Researcher: The target is an LTXXQ motif family protein from Flavobacteriaceae: MKNILITLFALVVSLTTYSQNDKHEKIKTLKIAYITEALDLTTPEAEKFWPIYNTYENEQDKLRSEIHEKRKNIDFETLTESDAKKIIDDMEALAKTRYELNRNYMSELKSVLTSKKIIKLREAEESFKRKMFEEYRKRHRPEGKSKP

The starting minibinder is: MTLFERRVKELSDKELLEVDKILLEQIKQDIEPNDEEEPSEEVRYMISLVAPLNPNGYFDNFF

This is the structural model for those sequences.
């Protein structure tokens, strides 16, 4: 009897965790639809590309958050020389980590995509975000004047 | 209509806002932390060491 309650609790916790991940999965699904078409990815290219892209995005998100937090926490009023030296050292280490992450990512992309498609990927990522923001603005535009 | 366009139209207004909030948060994390005004030349130099490798802060994602 007690084991049934523990099992139900674990199931509920799992469902809650899954639900909070749904928003990030929705973004990935939208990116896949947009970028696959924008780069004209073949099926073999897409199957190899998307695991590489998604892994890189996850690692970039972690690194992005770490850099953001480091920059945000600088207090110039109380900054000592020792603190400043450590901040500079930490920022240089993060720059090196990002360089190595990006170099590995480029190496992986080159094994799957043409160079033209790799260059186009940057523009496709920016266009994706623009399209998503434009759709929100379109839905919330004052519309009383434009349509029956 | 493309698959992307169809998937976007299928989003409710709530779902679209949630997606856009996540995208905006990613952009904010790539931009200089809130600073009461423009950062110093030294801070901008430090940011440039990191930001040019950032997909959102520079066009060259790979170096």
């Amino acid at each position: 009897m007690k084991n049934i309650l523990i099992t139900l609790f674990a199931l509920v916790v799992s469902l809650t965790t899954y639900s909070q991940n749904d928003k990030h999965e929705k973004i990935k699904t939208l990116k896949i639809a947009y970028i696959t078409e924008a780069l004209d990815l073949t099926t073999p290219e897409a199957e190899k590309f998307w695991p590489i892209y998604n892994t890189y995005e996850n690692e970039q998100d972690k690194l992005r958050s770490e850099i953001h937090e480091k920059r945000k926490n600088i207090d110039f009023e109380t900054l000592t020389e020792s603190d400043a030296k450590k901040i500079i050292d930490d920022m240089e280490a993060l720059a090196k980590t990002r360089y190595e992450l990006n170099r590995n990512y480029m190496s992986e992309l080159k094994s799957v995509l043409t160079s033209k498609k790799i260059i186009k990927l940057r523009e496709a990522e920016e266009s994706f975000k623009r399209k998503m923001f434009e759709e929100y603005r379109k839905r919330h535009r004052p519309e009383g004047k434009s349509k029956p | 209509m493309t698959l992307f366009e169809r998937r976007v139209k299928e989003l409710s207004d709530k779902e679209l806002l949630e997606v856009d909030k996540i995208l905006l948060e990613q952009i904010k994390q790539d931009i200089e932390p809130n600073d009461e005004e423009e950062p110093s030349e030294e801070v901008r130099y430090m940011i440039s060491l990191v930001a040019p490798l950032n997909p959102n802060g520079y066009f060259d994602n790979f170096f």

Modeller: The structures and binding effects, however plausible, are computed predictions rather than measurements.

Researcher: Binder Leu16, in helix 2, rests against target Glu135, Tyr136 and Arg139. Does Leu16 to Ile weaken the interaction?

Modeller: Yes, the predicted interaction weakens. Ile keeps the same partners, but the binder shifts and its Gln29 leaves target Arg64. Branching nearer the backbone may fit this spot less well.

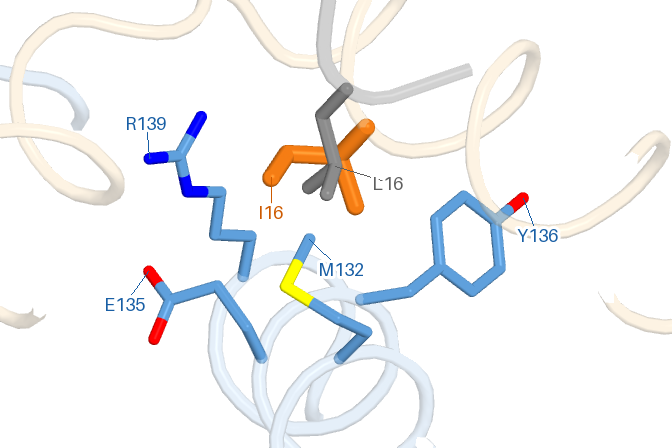
Leu16 to Ile beside target Glu135, Tyr136 and Arg139, with the old side chain gray, the new one orange and target residues blue. These views use one predicted model apiece and draw its polar contacts as dashes; some don't hold up in repeat predictions, and the text doesn't count them.

Researcher: Binder Asp30 in helix 2 forms a salt bridge with target Arg64, and loop Asn56 grazes target Glu126 and Lys129. Would Asp30 to Val with Asn56 to Ala be preferred over the baseline?

Modeller: No, the baseline is predicted to bind far better. The variant has no reliable pose. Losing the salt bridge is a plausible cause, though the changes are not separated.

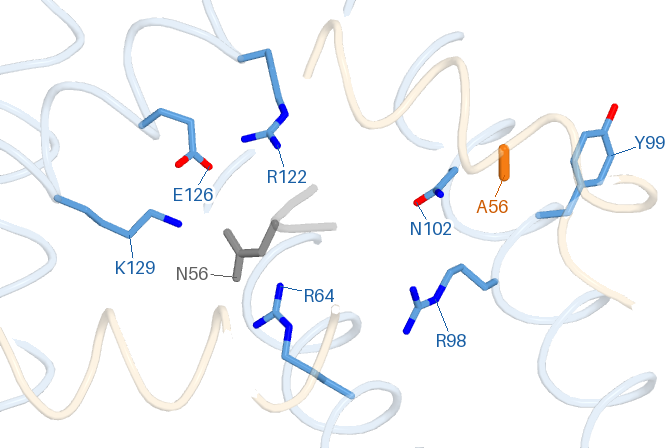
Asn56 to Ala on the baseline pose, with target Arg122, Glu126 and Lys129.

Researcher: Binder Leu3 in helix 1 touches target Ala33, and Leu24 in helix 2 meets target Phe133. Does Leu3 to Tyr with Leu24 to Val bind more tightly?

Modeller: No, modelled binding is far weaker, with no convincing placement. Tyr may be too bulky, or Val too short to cover the target's ring.

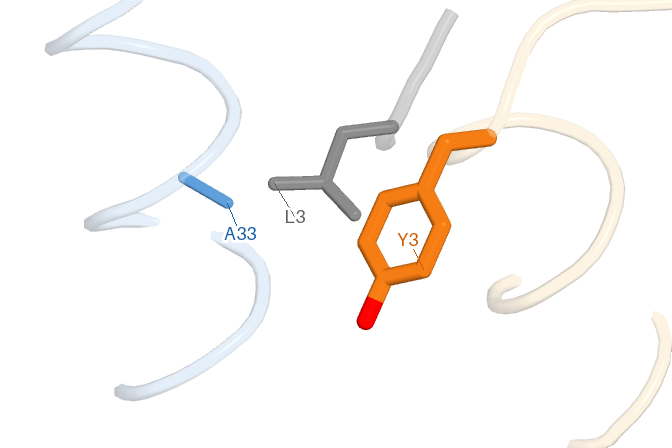
Leu3 to Tyr beside target Ala33.

Researcher: Binder Val19 in helix 2 lies against target Lys26 and Ile27, while Leu53 in helix 3 has no steady partner. Would Val19 to Pro with Leu53 to Tyr strengthen the grip?

Modeller: No, the predicted grip is much weaker and the pose uncertain. Proline is the likelier cause, since it cannot donate the backbone hydrogen bond a helix needs.

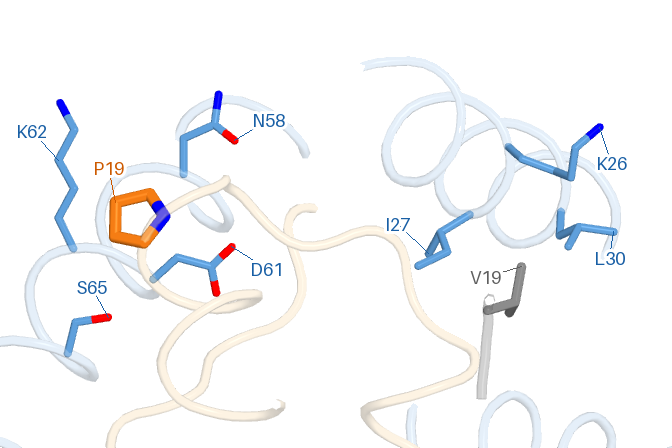
Val19 to Pro on the baseline pose, with target Lys26, Ile27 and Leu30.

Researcher: Binder loop residue Ser12 brushes target Arg139, and Val50 in helix 3 makes no lasting contact. Does Ser12 to Glu with Val50 to Arg weaken the interaction?

Modeller: Yes, greatly in the prediction, and no dependable pose emerges. The sparse original contacts don't explain so large a loss.

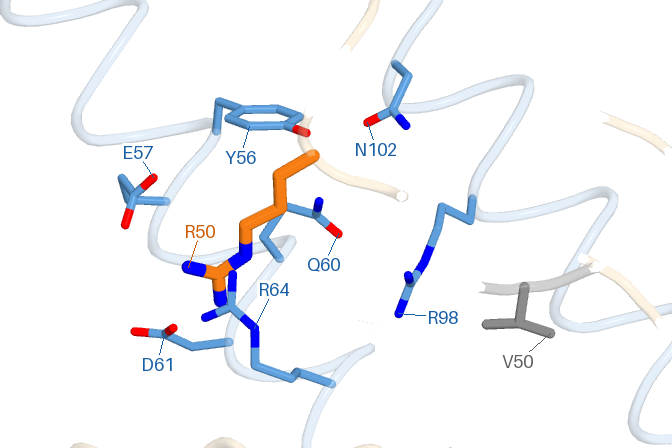
Val50 to Arg on the baseline pose, with target Gln60, Asp61 and Arg64.

Researcher: Binder Asn54, in the loop after helix 3, has no steady target contact. Would Asn54 to Phe be preferred over the baseline?

Modeller: Yes, it is predicted to bind better and becomes the baseline. Phe finds no steady partner either, but the pose shifts. Binder Glu42 forms a salt bridge with target Arg130, binder Tyr45 leans on that arginine, and binder Met46 meets target Lys129. The benefit seems indirect, through bringing helix 3 against the target.

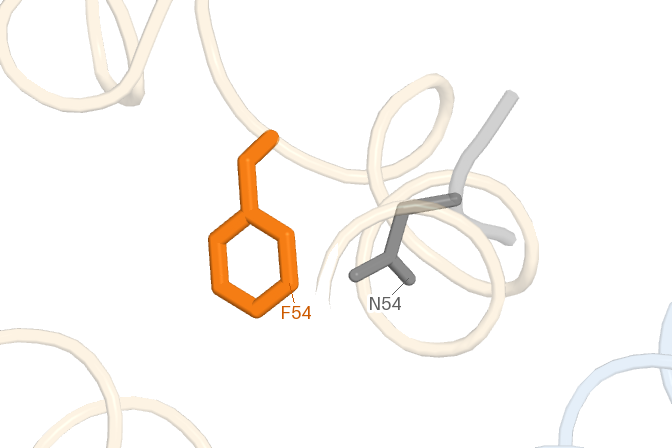
Asn54 to Phe, with the old binder on the new pose and no target residue near enough to draw.

Researcher: Binder Arg7 in helix 1 only skims target Thr29 and Leu30. Does the Arg7 to Tyr variant bind more tightly?

Modeller: No, computed binding is essentially unchanged, so Arg stays. Tyr settles against target Thr29 and Ala33, but closer packing there apparently adds little.

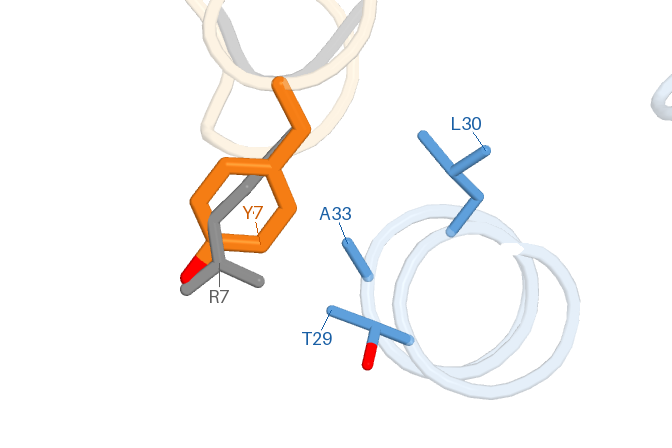
Arg7 to Tyr beside target Thr29, Leu30 and Ala33.

Researcher: Met1, at the binder's tip, has no stable contact, while Ile22 in helix 2 touches target Lys23 and Ile27. Would Met1 to Pro with Ile22 to Glu strengthen the grip?

Modeller: No, the expected grip weakens sharply, with no trustworthy pose. Putting a charge against target Ile27 may cost more than the neighboring lysine could repay, though the proline could contribute.

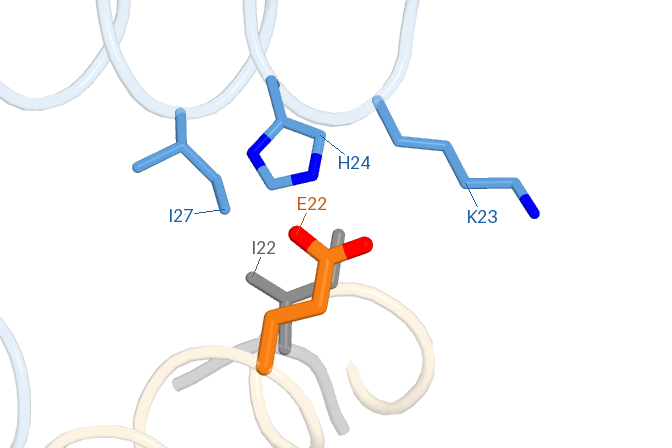
Ile22 to Glu on the baseline pose, with target Lys23, His24 and Ile27.

Researcher: In binder helix 2, Asp13 forms a salt bridge with target Arg139, and Glu18 touches target Lys23. Does Asp13 to Trp with Glu18 to Trp weaken the interaction?

Modeller: Yes, the modelled interaction is far weaker and the placement unresolved. Two acids facing positive side chains become bulky neutral rings, so lost attraction or crowding could be responsible.

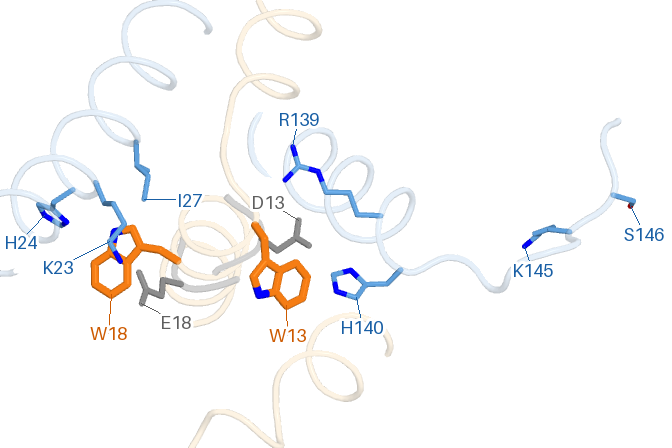
Asp13 to Trp and Glu18 to Trp, with target Lys23, His24, Arg139 and His140.

Researcher: Binder loop residue Leu11 touches target Lys26 and makes a backbone hydrogen bond to target Arg139, while binder Leu24 meets target Phe133. Would Leu11 to Glu with Leu24 to Met be preferred?

Modeller: No, predictions strongly favor the baseline, and the variant cannot be placed reliably. Glu may unsettle the loop's packing, or flexible Met may cover the ring less well.

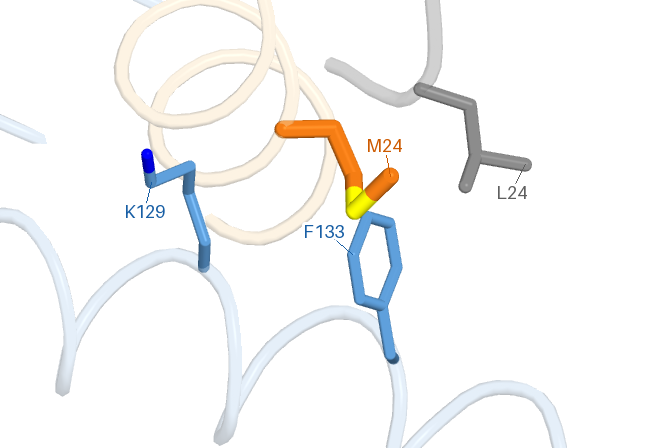
Leu24 to Met on the baseline pose, with target Lys129 and Phe133.

Researcher: Binder Asp20 in helix 2 lies against target Met132 and Phe133, and binder Leu53 now touches target Tyr136. Does Asp20 to Val with Leu53 to Tyr bind more tightly?

Modeller: Yes, predicted binding is tighter, and both changes join the baseline. Val contacts target Phe133 and Tyr136, while the new Tyr reaches target Tyr136, Arg137 and His140. Binder Phe54 also meets target Tyr136. Val probably avoids the cost of burying an acid in a hydrophobic patch, and Tyr offers a broader surface, but neither can take sole credit. Tyr being accepted here also points to proline as the problem in their earlier pairing.

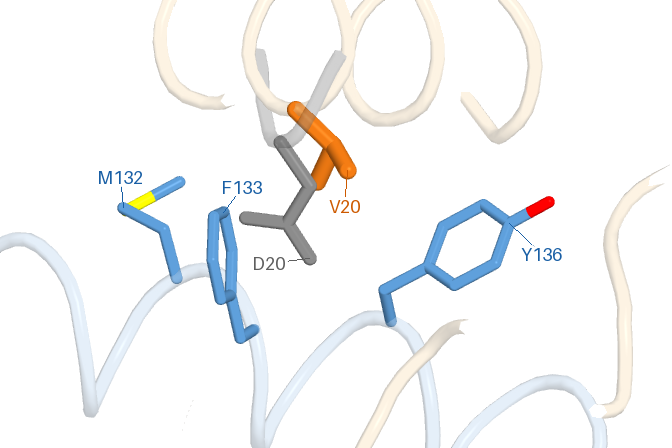
Asp20 to Val beside target Met132, Phe133 and Tyr136.

Researcher: Binder Leu16 still meets target Glu135, Tyr136 and Arg139, and Met46 in helix 3 contacts target Lys129, Arg130 and Phe133. Would Leu16 to Trp with Met46 to Tyr strengthen the grip?

Modeller: No, the computed grip is much weaker, without a credible pose. Both sites already have close neighbors, so large rigid rings may not fit.

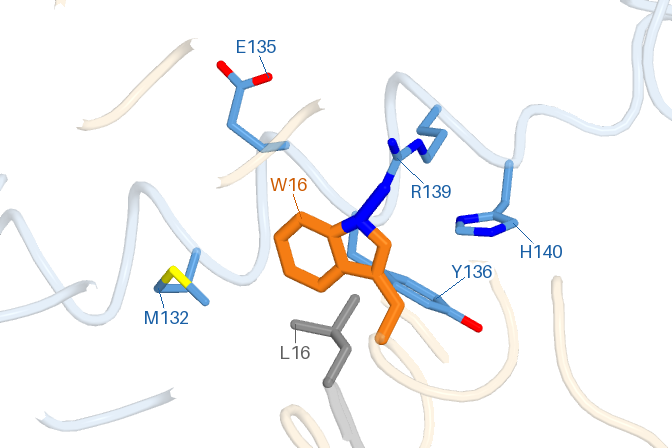
Leu16 to Trp beside target Glu135, Tyr136 and Arg139.

Researcher: Binder Leu3 touches target Ala33, and Leu23 in helix 2 nestles among target Phe128, Lys129, Met132 and Phe133. Does Leu3 to Met with Leu23 to Asp weaken the interaction?

Modeller: Yes, the prediction is far weaker, with no clear binding position. Met is a mild substitution, so the likelier cause is a short, charged Asp in a largely hydrophobic pocket.

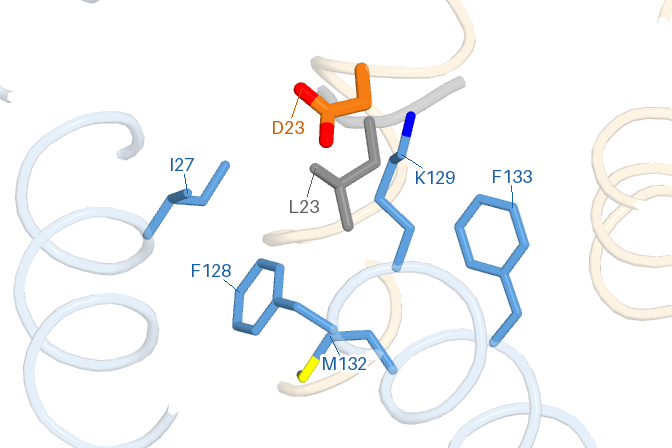
Leu23 to Asp on the baseline pose, with target Phe128, Met132 and Phe133.

Researcher: Binder Arg7 grazes target Leu30, and binder Leu16 sits against target Glu135, Tyr136 and Arg139. Would Arg7 to Glu with Leu16 to Pro be preferred?

Modeller: No, the baseline is expected to bind far better, and the variant's pose is unreliable. Proline probably distorts helix 2 while removing leucine's packing, though the charge reversal may also matter.

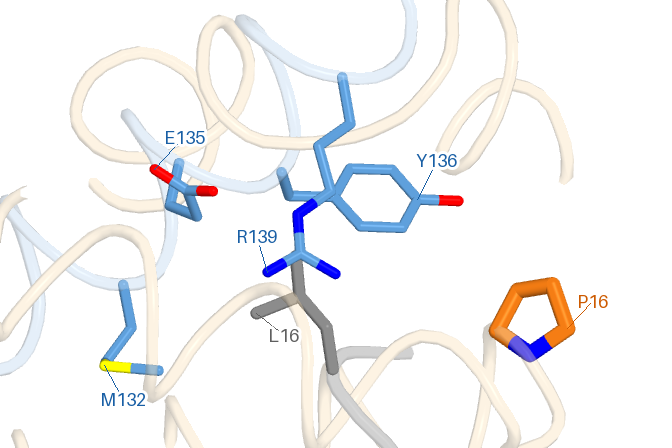
Leu16 to Pro on the baseline pose, with target Glu135, Tyr136 and Arg139.

Researcher: Toward the end of binder helix 2, Gln29 touches target Arg64 and Pro33 touches target Arg98. Does Gln29 to Gly with Pro33 to Met bind more tightly?

Modeller: Yes, modelled binding is tighter, and both changes are carried forward. Gly hardly reaches target Arg64, but Met lies against target Leu63, Ile67 and Arg98, with a backbone hydrogen bond to the last. The longer hydrophobic side chain plausibly outweighs the reduced contact, although neither change is tested alone.

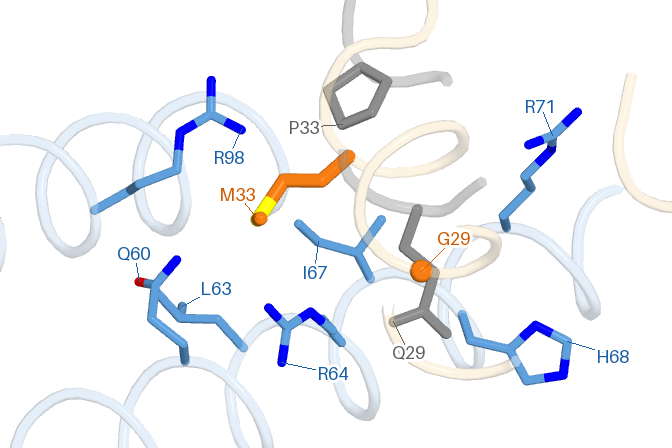
Gln29 to Gly and Pro33 to Met, with target Leu63, Arg64, Ile67 and Arg98.

Researcher: Binder Leu16 contacts target Glu135, Tyr136 and Arg139, and binder Asp30 retains its salt bridge with target Arg64. Would Leu16 to Phe with Asp30 to His strengthen the grip?

Modeller: No, the predicted grip weakens. Phe adds target Met132, but binder Val8 and Val19 lose it, and binder Ser12 loses a backbone hydrogen bond to target Arg139. His only brushes target Arg64. Displaced neighbors and the missing salt bridge could both contribute.

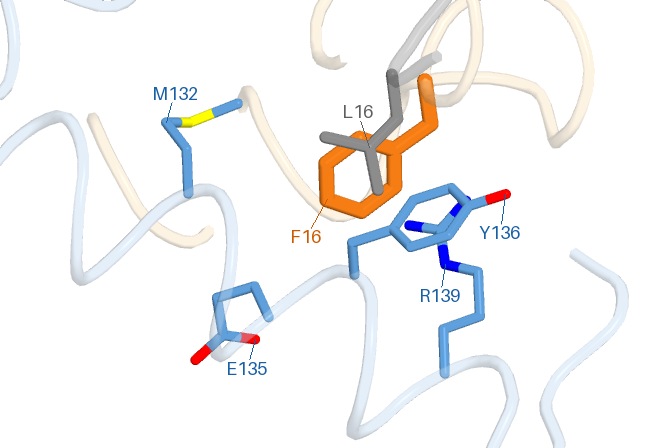
Leu16 to Phe beside target Met132, Glu135, Tyr136 and Arg139.

Researcher: Binder Glu18 touches target Lys23, and binder Val50 now rests on target Phe133 and Tyr136. Does Glu18 to Tyr with Val50 to Leu weaken the interaction?

Modeller: Yes, the computed interaction weakens. Tyr keeps target Lys23, but Leu holds only target Phe133. Binder Tyr45 loses target Arg130, and binder Leu49 loses target Phe133. The larger Leu may nudge helix 3 out of place, and removing an acid near lysine may cost attraction.

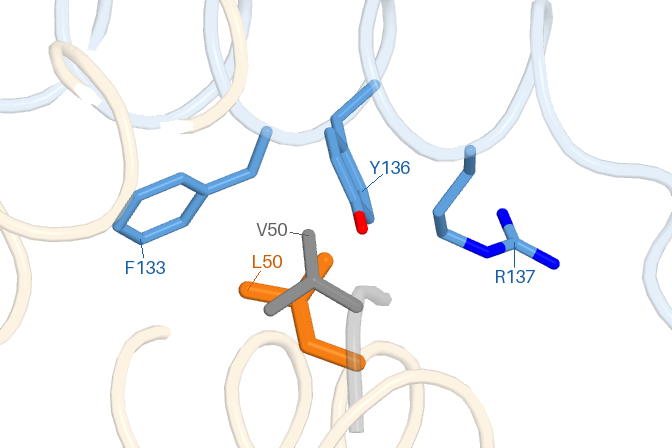
Val50 to Leu beside target Phe133, Tyr136 and Arg137.

Researcher: Binder Leu16 meets target Glu135, Tyr136 and Arg139, while binder Leu23 meets target Phe128, Lys129, Met132 and Phe133. Would Leu16 to Lys with Leu23 to Gln be preferred?

Modeller: No, the baseline is predicted to bind better. Lys keeps only target Arg139, bringing like charges together, and that arginine loses its hydrogen bonds to the backbone of binder Val8, Leu11 and Ser12. Gln stays in the pocket but trades target Phe128 for Ile27. Repulsion and a buried polar group are both plausible causes.

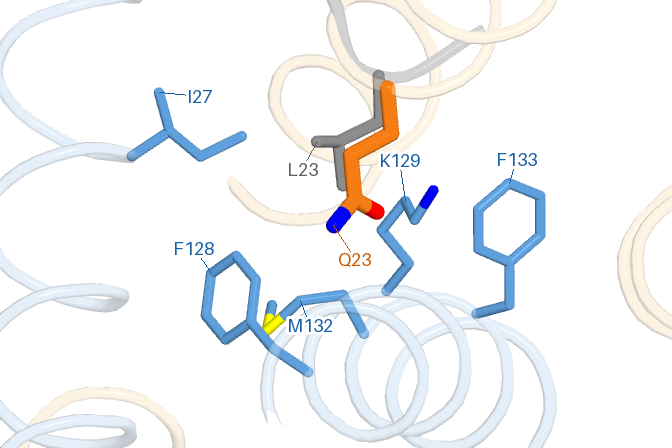
Leu23 to Gln beside target Ile27, Phe128, Met132 and Phe133.

Researcher: Which design comes out best overall?

Modeller: The one carrying Asp20 to Val, Gln29 to Gly, Pro33 to Met, Leu53 to Tyr and Asn54 to Phe. It has a confidently modelled interface and is predicted to bind far better than the start. Its sequence is: MTLFERRVKELSDKELLEVVKILLEQIKGDIEMNDEEEPSEEVRYMISLVAPYFPNGYFDNFF

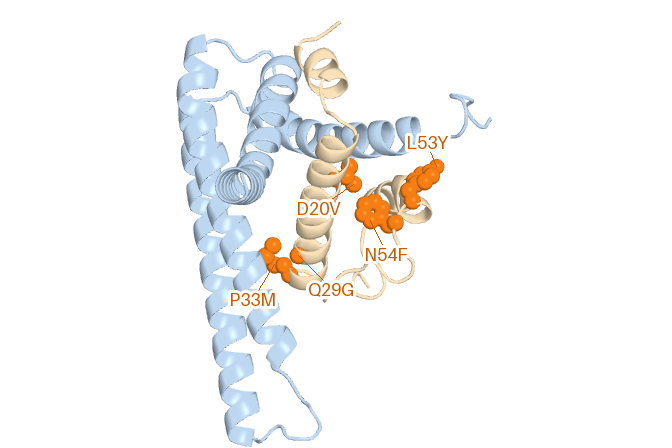
The final complex, with the target pale blue, the binder pale orange and side chains that differ from the start as orange spheres.

Researcher: What does this target want from a binder?

Modeller: The predictions favor a hydrophobic face of moderately sized side chains against target Phe128, Met132, Phe133 and Tyr136, supplied by binder Leu16, Val20, Leu23 and Leu24, with Phe4 alongside. Binder Val19 and Ile22 cover target Ile27. Helix 3 extends the face through binder Met46, Val50 and aromatic Tyr53, followed by Phe54, while binder Met33 reaches target Leu63 and Ile67.

Around that core, they favor acids facing arginines: binder Asp13, Asp30 and Glu42 pair with target Arg139, Arg64 and Arg130, respectively. Target Arg139 also needs room to reach the binder's backbone.

They disfavor proline within helix 2, charged or polar groups on the hydrophobic face, and extra bulk where packing is already close. Most of this rests on paired changes, so individual roles are inferred. The best-supported choices are Phe at binder position 54 and Leu at 16, where even Ile weakens predicted binding.